# Designing a minibinder for a NadR/Ttd14 AAA domain-containing protein

The target is a NadR/Ttd14 AAA domain-containing protein, possibly just one domain of it. Its binding site is mostly helical, with nonpolar side chains among charged ones.

Target sequence: MKIGFCGTMSVGKTTLVNALAELPEFKDYKFRTERSKYLMELGIPLNTDSTVKGQAVFLAERASELMNDNIITDRTIIDVMAFAKCSKSMYYFEADDFCQFASYMLEEYDYIFYVSPEGVDIENNGVRETDAEYRKEIDDTIQLLLSKYRHRIKNLIEIKGSTEERIKSVKLSVLS

Starting binder, 76 residues: MKIKKILIAKFKDQETGRPLYLVLAKVKDDDGNSFLLLDLIEEDDDGDLKFEKVEPFAELIDEELEEEIYEEVRKQ

Predicted complex (target, then binder):
Amino acid sequence: MKIGFCGTMSVGKTTLVNALAELPEFKDYKFRTERSKYLMELGIPLNTDSTVKGQAVFLAERASELMNDNIITDRTIIDVMAFAKCSKSMYYFEADDFCQFASYMLEEYDYIFYVSPEGVDIENNGVRETDAEYRKEIDDTIQLLLSKYRHRIKNLIEIKGSTEERIKSVKLSVLS
Amino acid sequence: MKIKKILIAKFKDQETGRPLYLVLAKVKDDDGNSFLLLDLIEEDDDGDLKFEKVEPFAELIDEELEEEIYEEVRKQ
């Protein structure tokens, strides 16, 4: 199966994916949790403000993951679409056209798990209010995109709570 | 490689002002294996189309597939 996790920054998504990687039930799965060095060399961080060309590189990385069977990804096509919609370097019509194009890859996922920020505190590690606003903007955009493109998604499941509660939800959904 | 389904979106490169194309293709090899190909095509100063080298997809594109994709892009 092809399983993707989407969610805004600082929701524990990477912690969850790393925990799943340790479970014997998922031993035959490939895990995509590393950042592409290529993107970092281009100056494209996770919360990027990129043109359509930069977003296309992000999209190509997600597409390369979908060439694999039995894969679990930390970020999805939805995440790339959300970054494009929130990018200050893209006109609204460019972001809309980009999302429409990217949405055709959503049918490749067997499961998309939306990792909710509900009940997850932003750590007080010196994060500025502008970072919290961007985190919220990305989350709001993810929710809108999931609603708009729901018809292209085979299985969409919202997961909440602790890492342990989230693991139980994932196991119940994909192992039953 | 044979194209079974192709989608193309046309954009404008903000730095050059030239056309920029995103290509999503479902292709099948002679053994019946299916692949998802995503690539970026730019138009150069002379109007010629050029694939960006996006790994791992660059290794999947042979000359026949490349020309077939260029033909579809030229219709845009």

Every structure and effect on binding here is a computed estimate, not a measurement. Each mutant is made from and compared with the template, the best design up to that point.

## 1. Binder positions 11 and 24

This mutant changes phenylalanine 11 to leucine and leucine 24 to phenylalanine. Phe11 lies against target Val52, Glu94, Asp97 and Phe98, and Leu24 against target Phe101 and Met105.

Versus the template, the mutant is predicted to bind far worse. Phe24 keeps its partners, but Leu11 reaches only Val52, so the smaller side chain may leave a hollow.

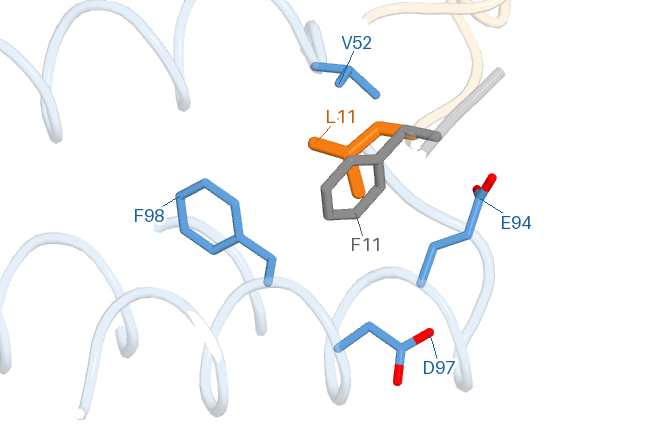
Phenylalanine 11 to leucine beside target Val52, Glu94, Asp97 and Phe98, with the old side chain gray, the new orange and target residues blue. Dashes in these pictures mark polar contacts in a single prediction; the text counts only contacts that most of the models share.

## 2. Binder positions 7 and 52

Leucine 7 to histidine is paired with glutamate 52 to lysine. Leu7 touches target Phe101 and Tyr104, while Glu52 has no stable partner.

The pair is predicted to favor binding and becomes the template. His7 meets the same aromatic rings, Lys52 reaches target Leu42, and binder Asp13 gains a salt bridge to target Lys53. Either substitution could be responsible.

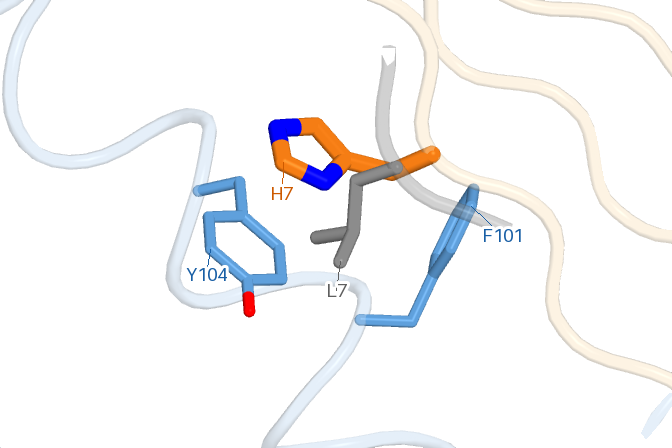
Leucine 7 to histidine beside target Phe101 and Tyr104.

## 3. Binder positions 22 and 26

The substitutions are leucine 22 to tryptophan and lysine 26 to tyrosine. Leu22 rests on target Ala56, Phe98 and Phe101, and Lys26 forms salt bridges with target Glu107 and Glu108.

Affinity is estimated to be much lower than the template's. Trp22 loses Phe98, and the uncharged Tyr26 only grazes the target. Crowding and lost charge pairing may both contribute.

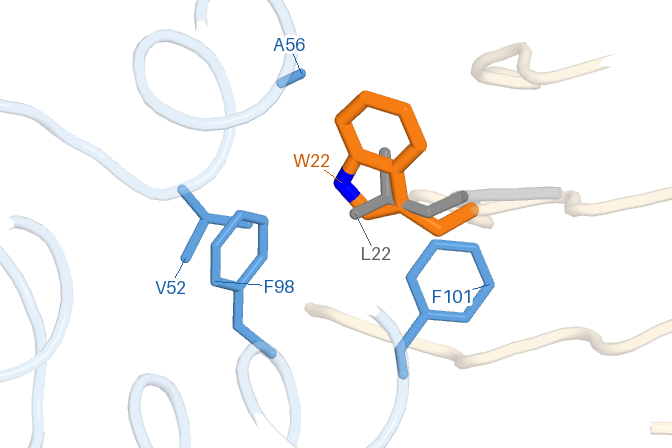
Leucine 22 to tryptophan among target Val52, Ala56, Phe98 and Phe101.

## 4. Binder positions 40 and 57

Here leucine 40 changes to phenylalanine and phenylalanine 57 to serine. Leu40 lies along target Lys53, and Phe57 covers target Ala63, Ser64 and Met67.

The changes render the binder less potent in the prediction. Phe40 still meets Lys53, whereas Ser57 makes no lasting contact. Either the bulkier residue 40 or the lost packing at 57 could account for this.

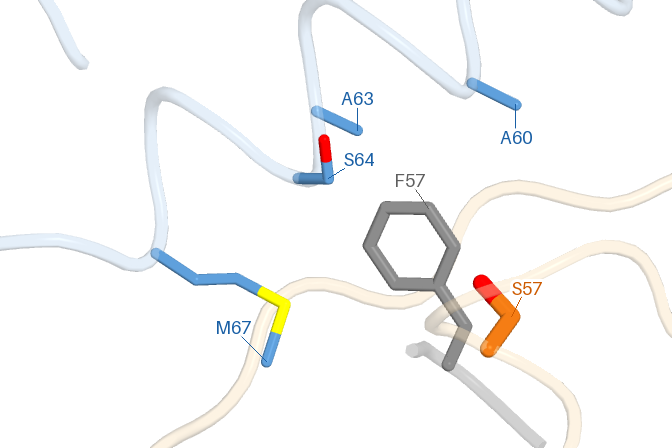
Phenylalanine 57 to serine near target Ala63, Ser64 and Met67.

## 5. Binder positions 7, 14, 40 and 55

This mutant combines histidine 7 to leucine, glutamine 14 to asparagine, leucine 40 to aspartate and glutamate 55 to serine. On the target, His7 touches Phe101 and Tyr104, Leu40 touches Lys53, and Glu55 touches Tyr38. Gln14 meets target Thr51 and hydrogen-bonds to the Ser89 backbone.

Predicted binding worsens sharply. Leu7 keeps its partners, but Asn14 and Ser55 barely reach the target and Asp40 disengages. These shorter side chains probably fail to span the gap.

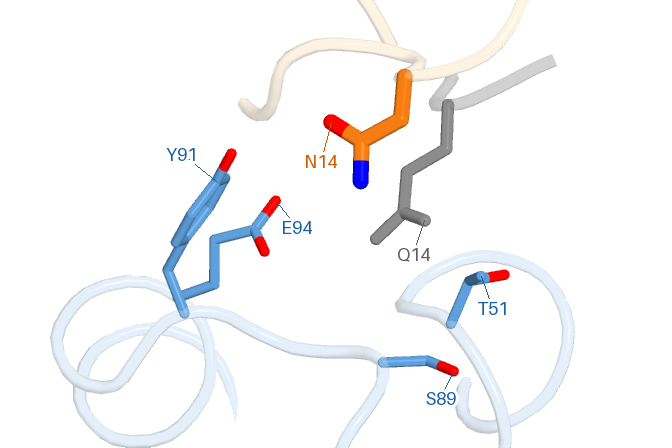
Glutamine 14 to asparagine near target Thr51, Ser89 and Glu94.

## 6. Binder positions 35 and 55

Phenylalanine 35 to tyrosine accompanies glutamate 55 to histidine. Phe35 has no stable partner, and Glu55 touches target Tyr38.

The mutant is expected to bind about as well as the template, which stays. Tyr35 reaches target Met67 and His55 meets target Ala60, but binder Pro56 and Phe57 lose some packing, perhaps cancelling the gains.

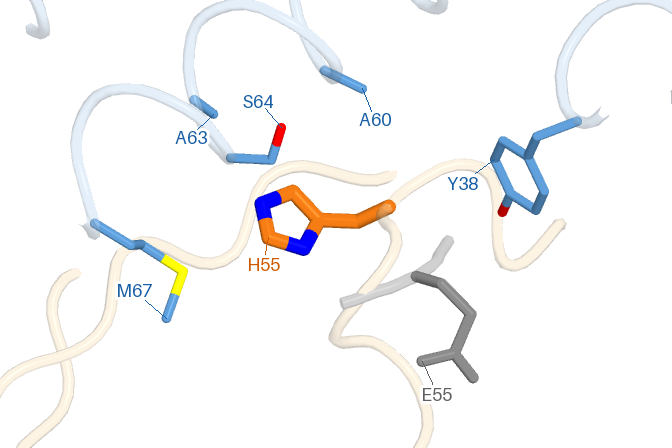
Glutamate 55 to histidine near target Tyr38, Ala60 and Met67.

## 7. Binder positions 35 and 57

Phenylalanine 35 to tyrosine now comes with phenylalanine 57 to glutamate. Of the old rings, only Phe57 steadily engages the target, at Ala63, Ser64 and Met67.

The pair has a neutral predicted influence on binding and is not kept. Tyr35 again finds Met67. Glu57 only brushes target Arg35, with which binder Glu55 forms a salt bridge. These contacts may compensate for the missing ring.

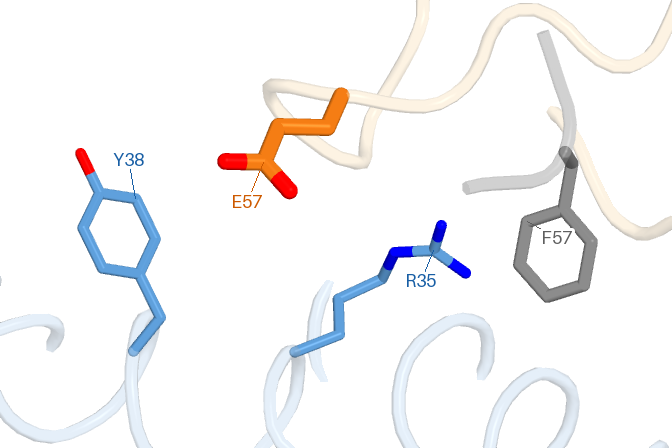
Phenylalanine 57 to glutamate with target Arg35 and Tyr38, the old binder overlaid on the new pose.

## 8. Binder positions 23, 35, 54 and 55

The substitutions are valine 23 to tyrosine, phenylalanine 35 to tyrosine, valine 54 to leucine and glutamate 55 to histidine. Val23 grazes target Phe101, Phe35 has no stable partner, Val54 grazes target Ala60, and Glu55 touches target Tyr38.

Estimated affinity is higher than the template's, and all four are carried forward. Leu54 settles on target Ala56 and Val57, Tyr35 and His55 meet target Met67, and Tyr23 remains marginal. Since the changes at 35 and 55 were neutral together in mutant 6, the longer nonpolar reach of Leu54 is a likely cause, though it is not separated from Tyr23.

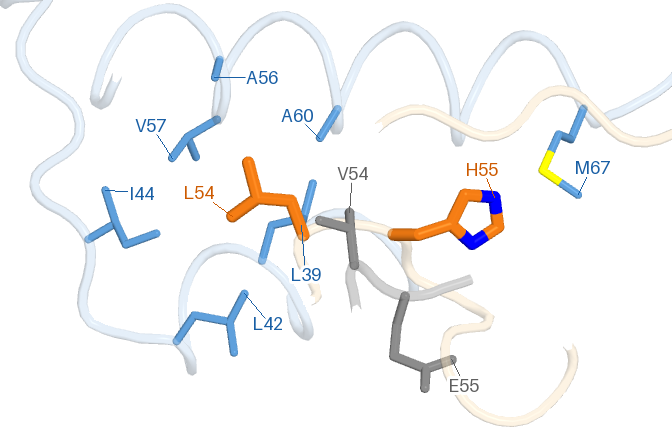
Valine 54 to leucine and glutamate 55 to histidine near target Ala56, Val57, Ala60 and Met67.

## 9. Binder positions 14, 40, 55 and 57

This mutant carries glutamine 14 to arginine, leucine 40 to methionine, histidine 55 to asparagine and phenylalanine 57 to glutamate. Gln14 hydrogen-bonds to target Glu94 and the Ser89 backbone. Leu40 touches target Lys53, while His55 and Phe57 touch target Met67.

The binder is predicted to be about as potent as before, so the template stands. Arg14 keeps the backbone bond and meets target Tyr91, Met40 stays on Lys53, Asn55 makes only glancing contact, and Glu57 hydrogen-bonds to target Ser64 while touching Met67. Long, flexible replacements apparently suffice at 14, 40 and 57.

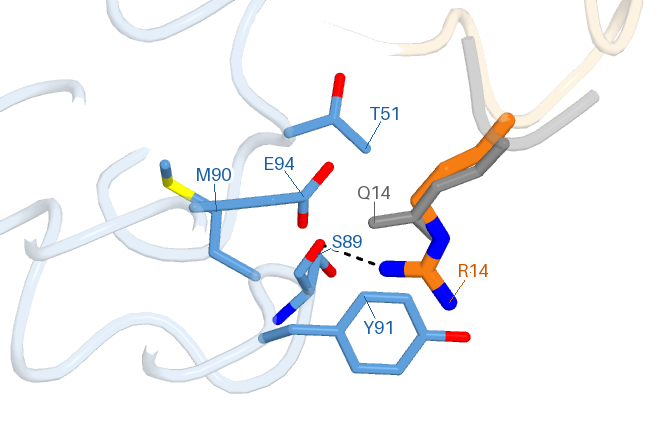
Glutamine 14 to arginine near target Ser89, Tyr91 and Glu94.

## 10. Binder positions 39 and 40

Aspartate 39 to tyrosine is paired with leucine 40 to arginine. Asp39 has no stable partner, and Leu40 lies along target Lys53.

Computed binding worsens greatly. Tyr39 finds no partner either, while Arg40 puts a positive charge beside Lys53, and binder Leu36 and Leu38 lose target Met105. Repulsion may displace the strand.

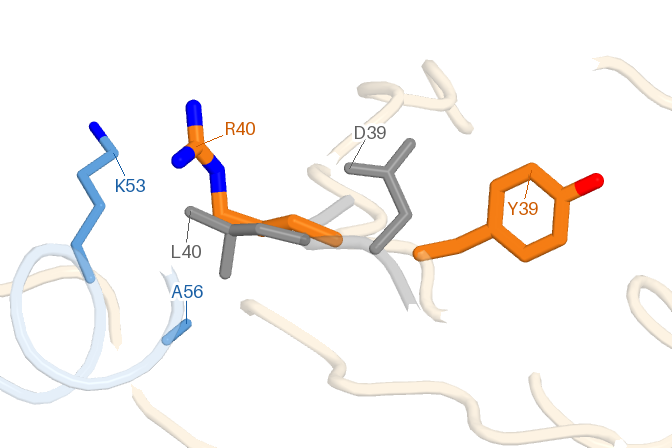
Leucine 40 to arginine and aspartate 39 to tyrosine, with target Lys53 and Ala56.

## 11. Binder positions 14 and 50

Glutamine 14 to arginine returns with lysine 50 to histidine. Gln14 bonds to target Glu94 and the Ser89 backbone, while Lys50 has no steady contact.

Versus the template, the mutant is modelled to bind about equally well and is not adopted. His50 remains unengaged. Arg14 keeps the Ser89 bond, touches target Tyr91 and forms a salt bridge with Glu94, seemingly an even trade for glutamine.

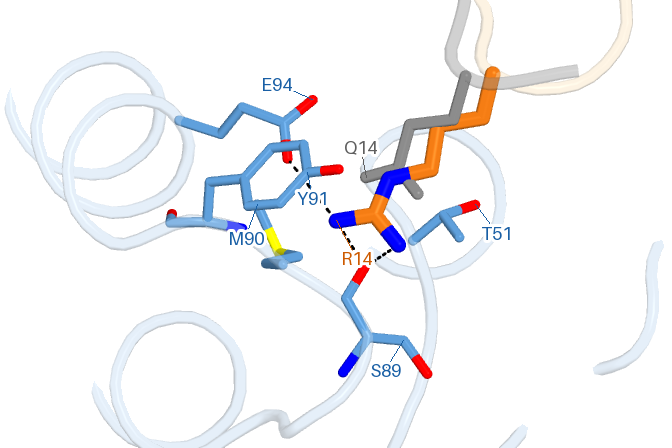
Glutamine 14 to arginine with target Ser89, Tyr91 and Glu94.

## 12. Binder positions 11 and 40

Here phenylalanine 11 changes to tyrosine and leucine 40 to phenylalanine. Phe11 contacts target Val52, Glu94, Asp97 and Phe98, and Leu40 contacts target Lys53.

The pair is predicted to strongly disfavor binding. Tyr11 hydrogen-bonds to the Phe98 backbone but loses packing against Asp97 and Phe98, and Phe40 adds target Ala56. The hydroxyl may fit poorly, though Phe40 also appeared in the setback of mutant 4.

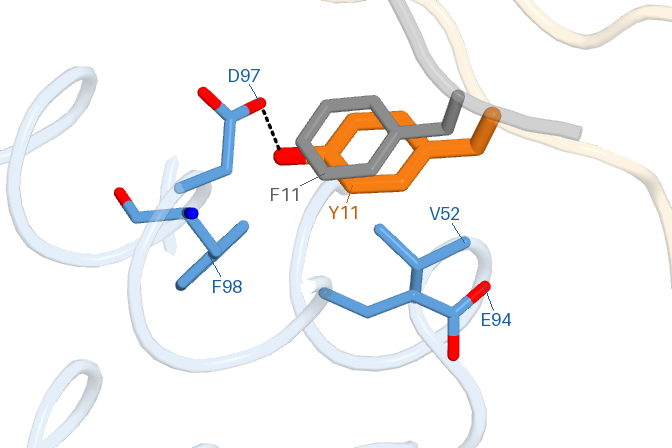
Phenylalanine 11 to tyrosine among target Val52, Glu94, Asp97 and Phe98.

## 13. Binder positions 26, 38, 54 and 57

This mutant combines lysine 26 to tyrosine, leucine 38 to arginine, leucine 54 to valine and phenylalanine 57 to arginine. On the target, Lys26 pairs with Glu108, Leu54 touches Ala56 and Val57, and Phe57 touches Met67. Leu38 sits among target Leu59, Ala60, Phe101 and Met105.

Affinity is estimated to be far below the template's. No reliable pose emerges, so the new contacts are unknown. Burying a charge at position 38 is a plausible cause, but any of the substitutions could contribute.

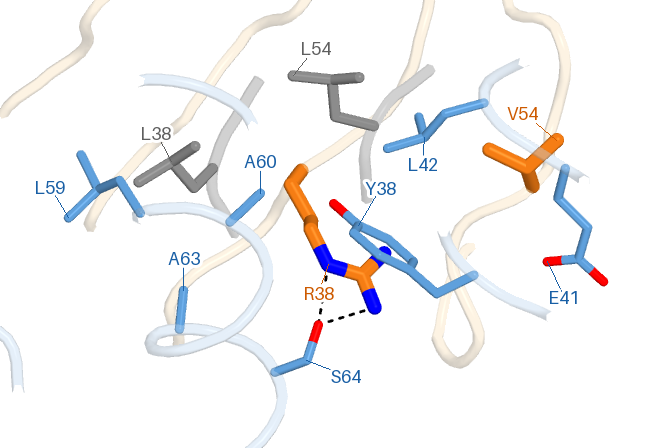
Leucine 38 to arginine and leucine 54 to valine, with target Leu42, Leu59, Ala60 and Ala63.

## 14. Binder positions 36 and 52

Leucine 36 to valine accompanies lysine 52 to tyrosine. Leu36 touches target Ala63 and Met105, and Lys52 has no stable partner in this template.

Predicted potency is essentially unchanged, and the template is retained. Val36 touches target Glu108 instead. Tyr52 meets target Ile44 and hydrogen-bonds to target Tyr38 and Lys53, possibly offsetting the lost leucine packing.

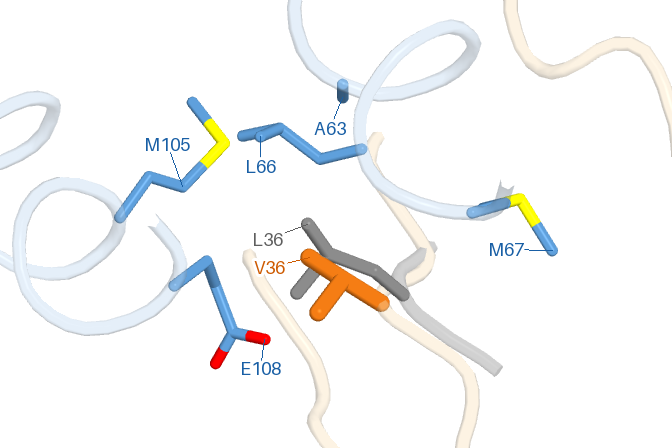
Leucine 36 to valine near target Ala63, Met105 and Glu108.

## 15. Binder positions 7 and 53

The substitutions are histidine 7 to aspartate and lysine 53 to histidine. His7 touches target Phe101 and Tyr104, and binder Lys53 makes a backbone hydrogen bond with target Tyr38.

Predicted binding holds, leaving the template in place. Asp7 keeps only Tyr104, and His53 just grazes Tyr38, suggesting that neither lost contact is essential.

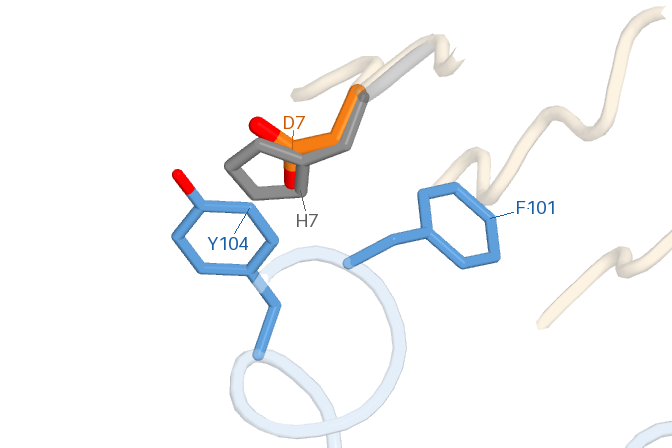
Histidine 7 to aspartate beside target Phe101 and Tyr104.

## 16. Binder positions 9 and 54

Alanine 9 to leucine is paired with leucine 54 to phenylalanine. Ala9 touches target Phe101, and Leu54 touches target Ala56 and Val57.

Versus the template, the mutant is expected to bind far worse. Leu9 adds target Asp97 and Phe98, but binder Phe11 loses Asp97 and Phe54 loses Ala56. One or both replacements may be too bulky.

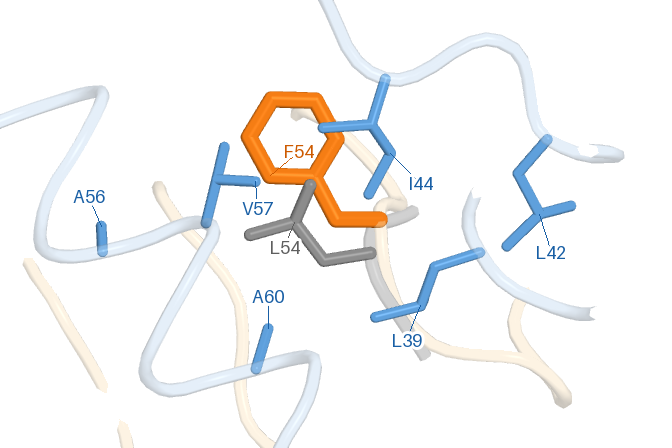
Leucine 54 to phenylalanine near target Leu42, Ala56 and Val57.

## What the target wants

The best design is mutant 8, predicted to bind far better than the start, with a confidently modelled interface. It carries His7, Tyr23, Tyr35, Lys52, Leu54 and His55.

Final sequence: MKIKKIHIAKFKDQETGRPLYLYLAKVKDDDGNSYLLLDLIEEDDDGDLKFKKLHPFAELIDEELEEEIYEEVRKQ

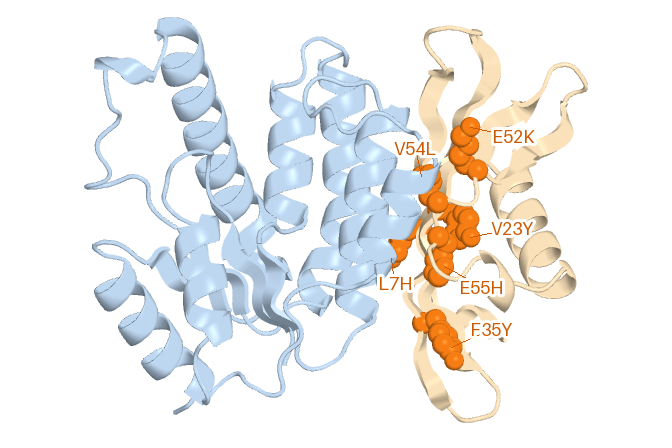
The final complex, target pale blue and binder pale orange, with side chains that differ from the start as orange spheres.

The predictions favor a close-fitting nonpolar strand face against the target's helices. Binder Phe11 lies between target Val52 and Phe98, while Ala9, Leu22, Leu24 and Leu38 gather around target Phe101. Leu54 suits target Ala56 and Val57, and leucine or methionine at 40 suits the aliphatic stem of target Lys53.

Around this core, the favored design places binder Asp13 and Glu42 against target Lys53, and binder Lys26 against target Glu108. Position 14 appears to need a long hydrogen-bond donor, glutamine or arginine, to reach the target's Ser89 backbone. Binder positions 7, 36, 52, 55 and 57 tolerate some variety.

Because substitutions came in groups, the cautions are inferences. The predictions argue against extra bulk at binder positions 9, 22 and 24, aromatic rings at 40 and 54, charge at 38 or 40, shortening Gln14, and replacing Phe11 or Lys26.